# Design review: a nanobody against a Giardia THUMP domain-containing protein

The starting design is a nanobody (VHH) that sits on a THUMP domain-containing protein from Giardia intestinalis, mainly through its CDR3 loop. All structures and outcomes here are computed predictions rather than measurements.

Target sequence: MGKRWVHGRRRMQETGSSEKVPDGCNGILVTSACLDSRTVTKSVVRVLHDYVPAFSLLREECATLEDELAALTQDKGRLVAVPTGVRGFIFVGWARDPRYPDANTVVDCLRKALAEERSFYQVSRIYPVLVTSGFRTTEIHRGTNRVVSVYLGALENADSSIKDLYTKERPLLIKVSASVRHNTSCDVGVVEREVSNAALAAAQALGWHVSIMPAGSDAFLIINVCKTTTYYTMRGDDCKVSYAAVVSQ

Starting nanobody: QVQLQESGGGLVQAGGSLRLSCTTSGLTFSNYSFSWFRQAPGEEREFVGAIYAYSGSTDYADSVKGRFTISRDNAKNTFYLQMNSLKTEDTAVYYCAAAPVLLSVRRRFPSYWGQGTQVTVSS

Numbering runs sequentially along each chain, without an antibody scheme. In CDR3, Pro100, Leu102 and Leu103 cover a helical patch that includes target Tyr151, Leu155 and Ile162. Binder Ser104 and Arg107 meet target Asp218, the arginine through a salt bridge. Binder Tyr32 and Tyr112 hydrogen-bond to target Asp159, while Tyr52 and Ser57 of CDR2 rest against target Arg111.

Each trial changes the nanobody and is compared with the baseline, the best design so far.

## Trial 1: Asn104 and Asn109

Asparagine in place of both Ser104 and Phe109, in CDR3, is strongly favored by the calculation, and the pair enters the baseline. Binder Asn104 keeps serine's backbone pairing with target Asp218. Its longer side chain trades a hydrogen bond to the backbone of target Gly236 for one to that of Ser217, and reaches Phe220. Binder Asn109, like the phenylalanine, only grazes the target. The contacts point to position 104, but this trial cannot divide the credit.

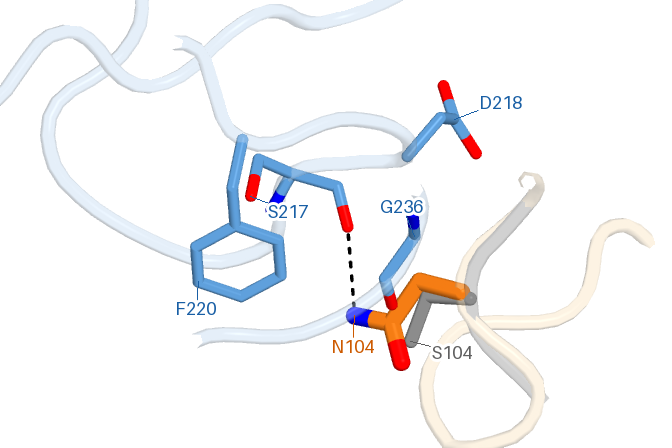
Asparagine (orange) in place of Ser104 (gray), with target Ser217, Asp218, Phe220 and Gly236 in blue. Here and below, any dashes link polar atoms that lie close in one sampled model; the text counts only contacts that most of the models share.

## Trial 2: Thr111 and Leu112

The calculation disfavors threonine in place of Ser111 with leucine in place of Tyr112. Binder position 111 stays at the fringe of the interface. Leucine still lies against target Leu165 but has no hydroxyl to bond with Asp159, a plausible source of the cost.

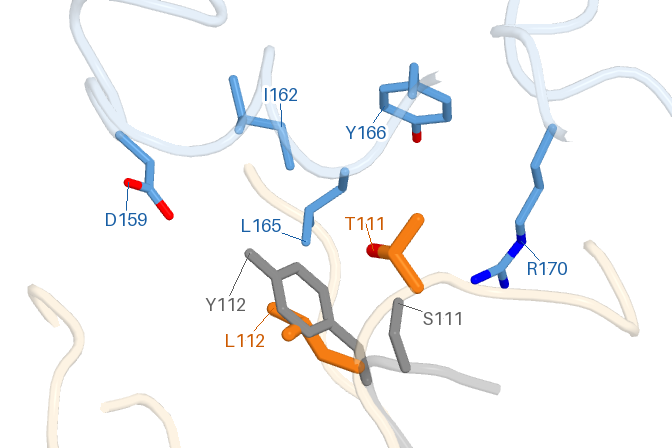
Threonine and leucine in place of Ser111 and Tyr112, with target Asp159, Leu165 and Arg170.

## Trial 3: Met57 and Lys108

Methionine in place of Ser57 with lysine in place of Arg108 is neutral in the calculation, so the baseline stands. The longer methionine touches target Lys112 as well as Arg111, while binder Tyr52 loses Arg111, perhaps an even trade. Neither side chain at binder position 108 makes lasting contact.

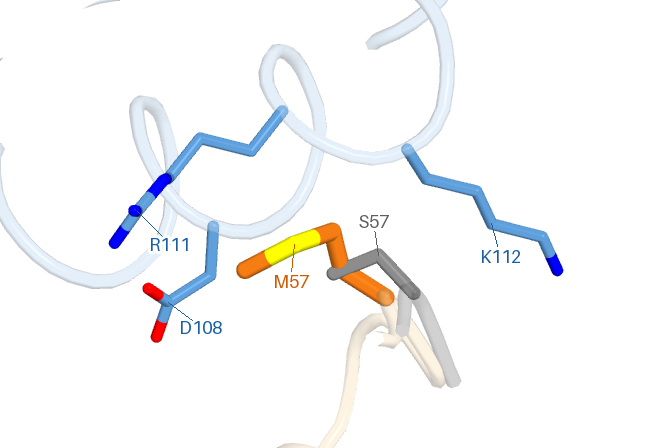
Methionine in place of Ser57, with target Asp108, Arg111 and Lys112.

## Trial 4: Asn52 and Asn103

Asparagine in place of both Tyr52 and Leu103 is strongly disfavored, and the complex can no longer be modelled reliably. In the baseline, the tyrosine lies against target Arg111 and the leucine against Leu155 and Asp218. A polar amide probably suits the leucine's largely nonpolar pocket poorly, though either change could be responsible.

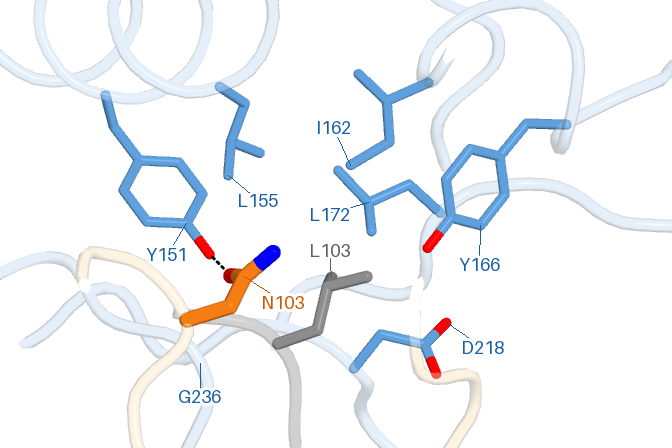
Asparagine in place of Leu103, with target Tyr151, Leu155, Ile162 and Asp218.

## Trial 5: Val31 and Asn57

With valine in place of Asn31 and asparagine in place of Ser57, the design is strongly disfavored. In CDR1, valine still touches target Ala158 but cannot hydrogen-bond to its backbone. Binder Asn57 stays on target Arg111, while Tyr52 loses that residue and Ser55 loses target Asp108. These losses may add up, but neither change is tested alone.

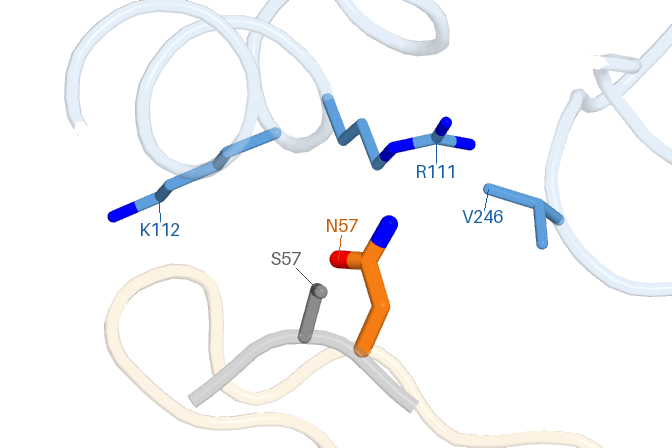
Asparagine in place of Ser57, with target Arg111 and Lys112.

## Trial 6: Ser107

Serine in place of Arg107 is favored by the calculation and is carried forward. In the baseline, this CDR3 arginine no longer makes its original salt bridge and only leans on target Gly216. The small serine hydrogen-bonds directly to target Asp218. Binder Pro100, Val101 and Leu102 gain contact with target Ala158, Asp108 and Ala154, respectively, although binder Ser55 lets go of Asp108. The shorter side chain seems to let the loop seat more closely.

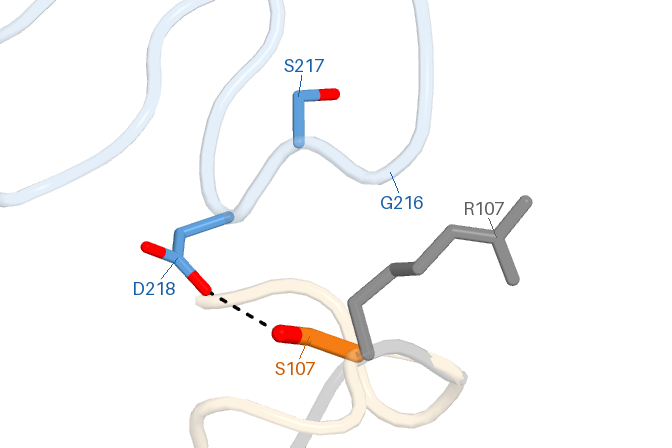
Serine in place of Arg107, with target Gly216, Ser217 and Asp218.

## Trial 7: Leu32

The calculation disfavors leucine in place of Tyr32. The CDR1 tyrosine rests on target Asp159 and hydrogen-bonds to it, whereas leucine finds no stable partner. The pose shifts, making some new contacts but parting binder Tyr52 from target Arg111 and binder Asn104 from target Phe220. The tyrosine probably helps fix the nanobody's orientation.

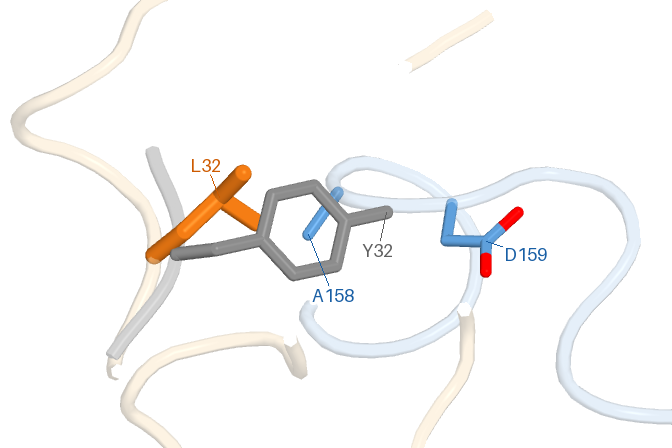
Leucine in place of Tyr32, with target Ala158 and Asp159.

## Trial 8: Pro103 and Glu111

Proline in place of Leu103 with glutamate in place of Ser111 is strongly disfavored, leaving no trustworthy pose. Proline could distort CDR3 and shorten its reach toward target Leu155, while glutamate brings charge near target Ile162 and Leu165. Either could matter, though both trials that remove Leu103 end without a reliable pose.

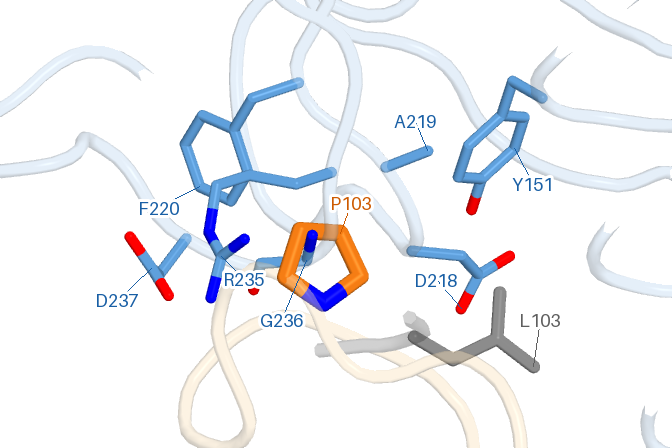
Proline in place of Leu103, laid onto the earlier design's pose, with target Tyr151, Asp218, Phe220 and Gly236.

## Trial 9: Gly57 and Thr111

Glycine in place of Ser57 with threonine in place of Ser111 is disfavored. Glycine, lacking a side chain, gives up target Arg111. Threonine gains target Ile162, but binder Pro100 and Val101 lose target Ala158 and Asp108, and binder Asn109 loses a hydrogen bond to the backbone of target Pro171. A looser CDR3 may outweigh the local gain.

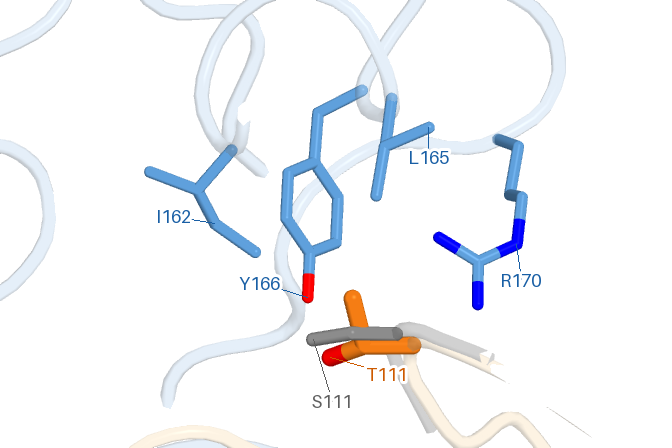
Threonine in place of Ser111, with target Ile162, Leu165, Tyr166 and Arg170.

## Trial 10: Leu109

Leucine in place of Asn109 is strongly disfavored by the calculation. In the current baseline, this asparagine has moved well beyond a glancing contact and hydrogen-bonds to target Arg170, Asp218 and the backbone of Pro171. Leucine is similar in size but keeps only the backbone bond and packing with Arg170. Binder Pro110 also loses its bond to that arginine. The amide, which both donates and accepts hydrogen bonds, appears to be what this charged patch needs.

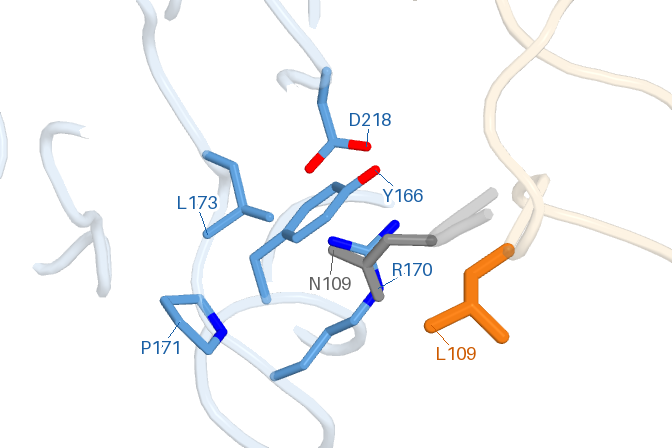
Leucine in place of Asn109, with target Arg170, Pro171 and Asp218.

## Trial 11: Ser104

Serine in place of Asn104, restoring the starting residue, is strongly disfavored. The backbone pairing with target Asp218 survives, but the bond to Ser217 and the contact with Phe220 disappear. Binder Asn109 also loses its bonds to target Pro171 and Asp218. This isolated change shows that binder Asn104 matters in its own right, probably in part by positioning the rest of the loop.

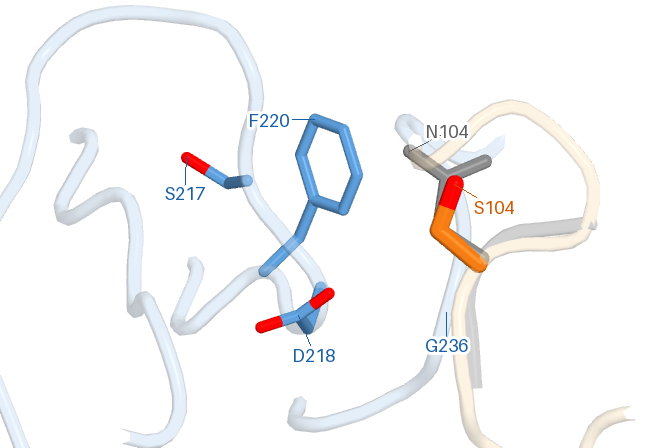
Serine in place of Asn104, with target Ser217, Asp218, Phe220 and Gly236.

## Trial 12: Thr57 and Pro111

The calculation favors threonine in place of Ser57 with proline in place of Ser111, and both join the baseline. Threonine contacts target Lys112 instead of Arg111. Proline settles against target Ile162, and binder Tyr112 gains packing with target Asp159. Threonine also reaches Ile162 in trial 9, so that contact alone is an unlikely explanation. Proline may steady CDR3, but its share of the gain is unknown.

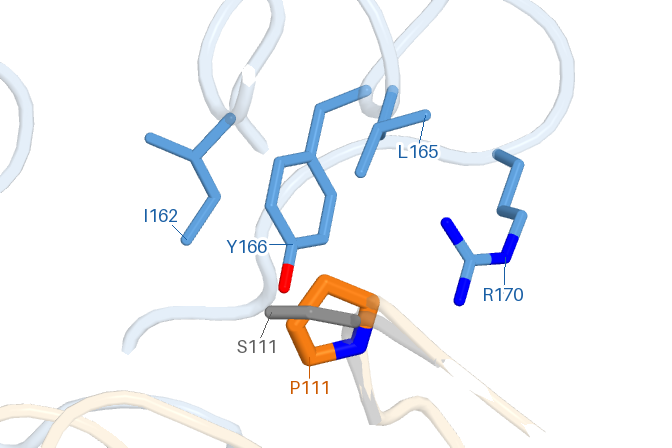
Proline in place of Ser111, with target Ile162, Leu165, Tyr166 and Arg170.

## Trial 13: Trp110 and Trp111

Tryptophan in place of both Pro110 and Pro111 is disfavored. Binder Trp110 keeps the backbone bond to target Arg170, while Trp111 leaves target Ile162 for Leu165, Tyr166 and Arg170. Binder Pro100 loses target Leu155 and Ala158, and Val101 loses target Asp108. The added bulk or the loss of proline's rigidity may unseat that end of the loop.

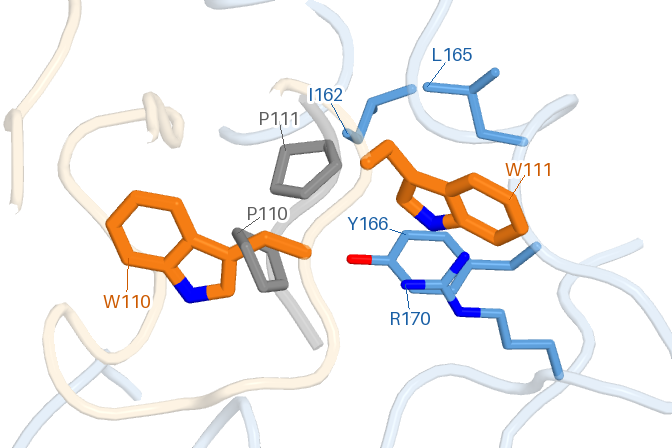
Tryptophan in place of Pro110 and Pro111, with target Ile162, Leu165, Tyr166 and Arg170.

## Trial 14: Asp52 and Ser104

Aspartate in place of Tyr52 with serine in place of Asn104 is disfavored by the calculation. Despite its opposite charge, aspartate fails to engage target Arg111, perhaps because it is too short. Serine again lacks the contacts with target Ser217 and Phe220, and here Gly236 as well. Since that change is costly alone in trial 11, aspartate's own effect is unclear.

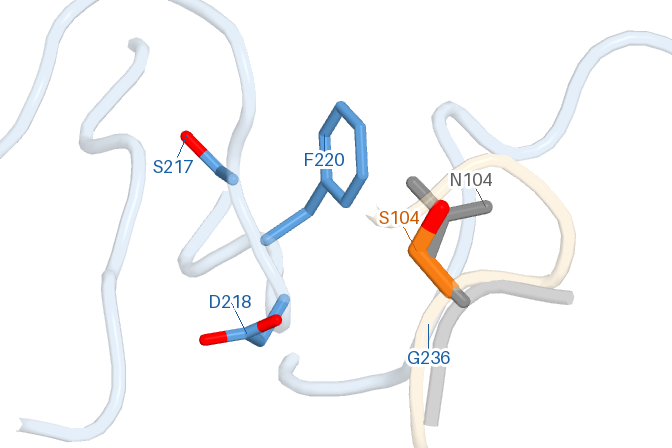
Serine in place of Asn104, with target Ser217, Asp218, Phe220 and Gly236.

## Trial 15: Ser109 and Leu111

The calculation disfavors serine in place of Asn109 with leucine in place of Pro111. Serine retains only the backbone bond to target Arg170, suggesting that polarity without asparagine's reach is insufficient. Leucine spreads across target Ile162, Leu165 and Tyr166, yet binder Pro100 and Val101 lose the same contacts as in trial 13.

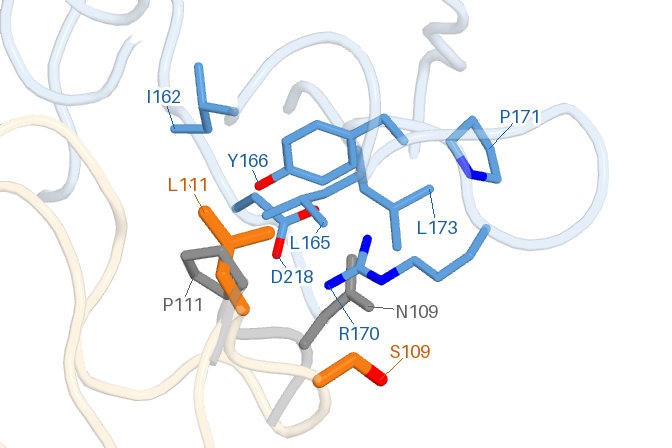
Serine and leucine in place of Asn109 and Pro111, with target Ile162, Tyr166, Arg170 and Asp218.

## The final design

The best design is the one from trial 12, carrying Thr57, Asn104, Ser107, Asn109 and Pro111. It is strongly favored over the start, and its interface is predicted with confidence.

Final nanobody: QVQLQESGGGLVQAGGSLRLSCTTSGLTFSNYSFSWFRQAPGEEREFVGAIYAYSGTTDYADSVKGRFTISRDNAKNTFYLQMNSLKTEDTAVYYCAAAPVLLNVRSRNPPYWGQGTQVTVSS

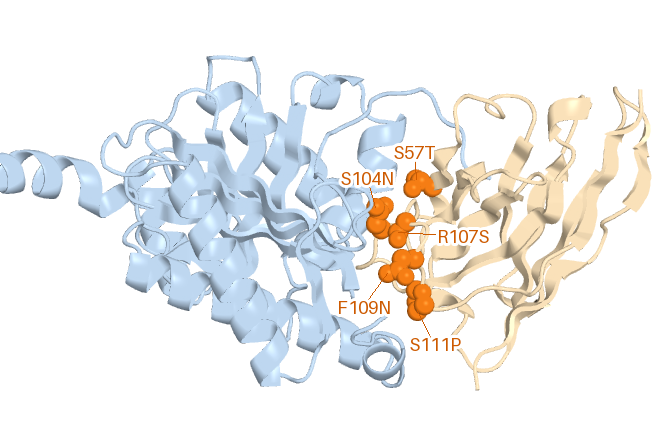
The final complex, with the target pale blue, the binder pale orange and side chains that differ from the start as orange spheres.

## What this target wants

The predictions favor compact, neutral hydrogen-bonding side chains around target Asp218. Binder Asn104 reaches target Ser217 and Phe220, Ser107 bonds to Asp218, and Asn109 links Asp218 with Arg170 and Pro171. Each has support from a single change.

Over the target's helical patch, the favored designs keep nonpolar Pro100, Val101, Leu102 and Leu103, although none of these is tested alone. They also keep binder Tyr32 and Tyr112 bonded to target Asp159, with firmer evidence for Tyr32. Binder Thr57 and Pro111 are supported only as a pair.

The predictions argue against serine at binder position 104, arginine at 107, and leucine at 32 or 109. More tentatively, they discourage replacing Leu103 or adding bulk at 110 and 111, where new local contacts come with losses elsewhere in CDR3.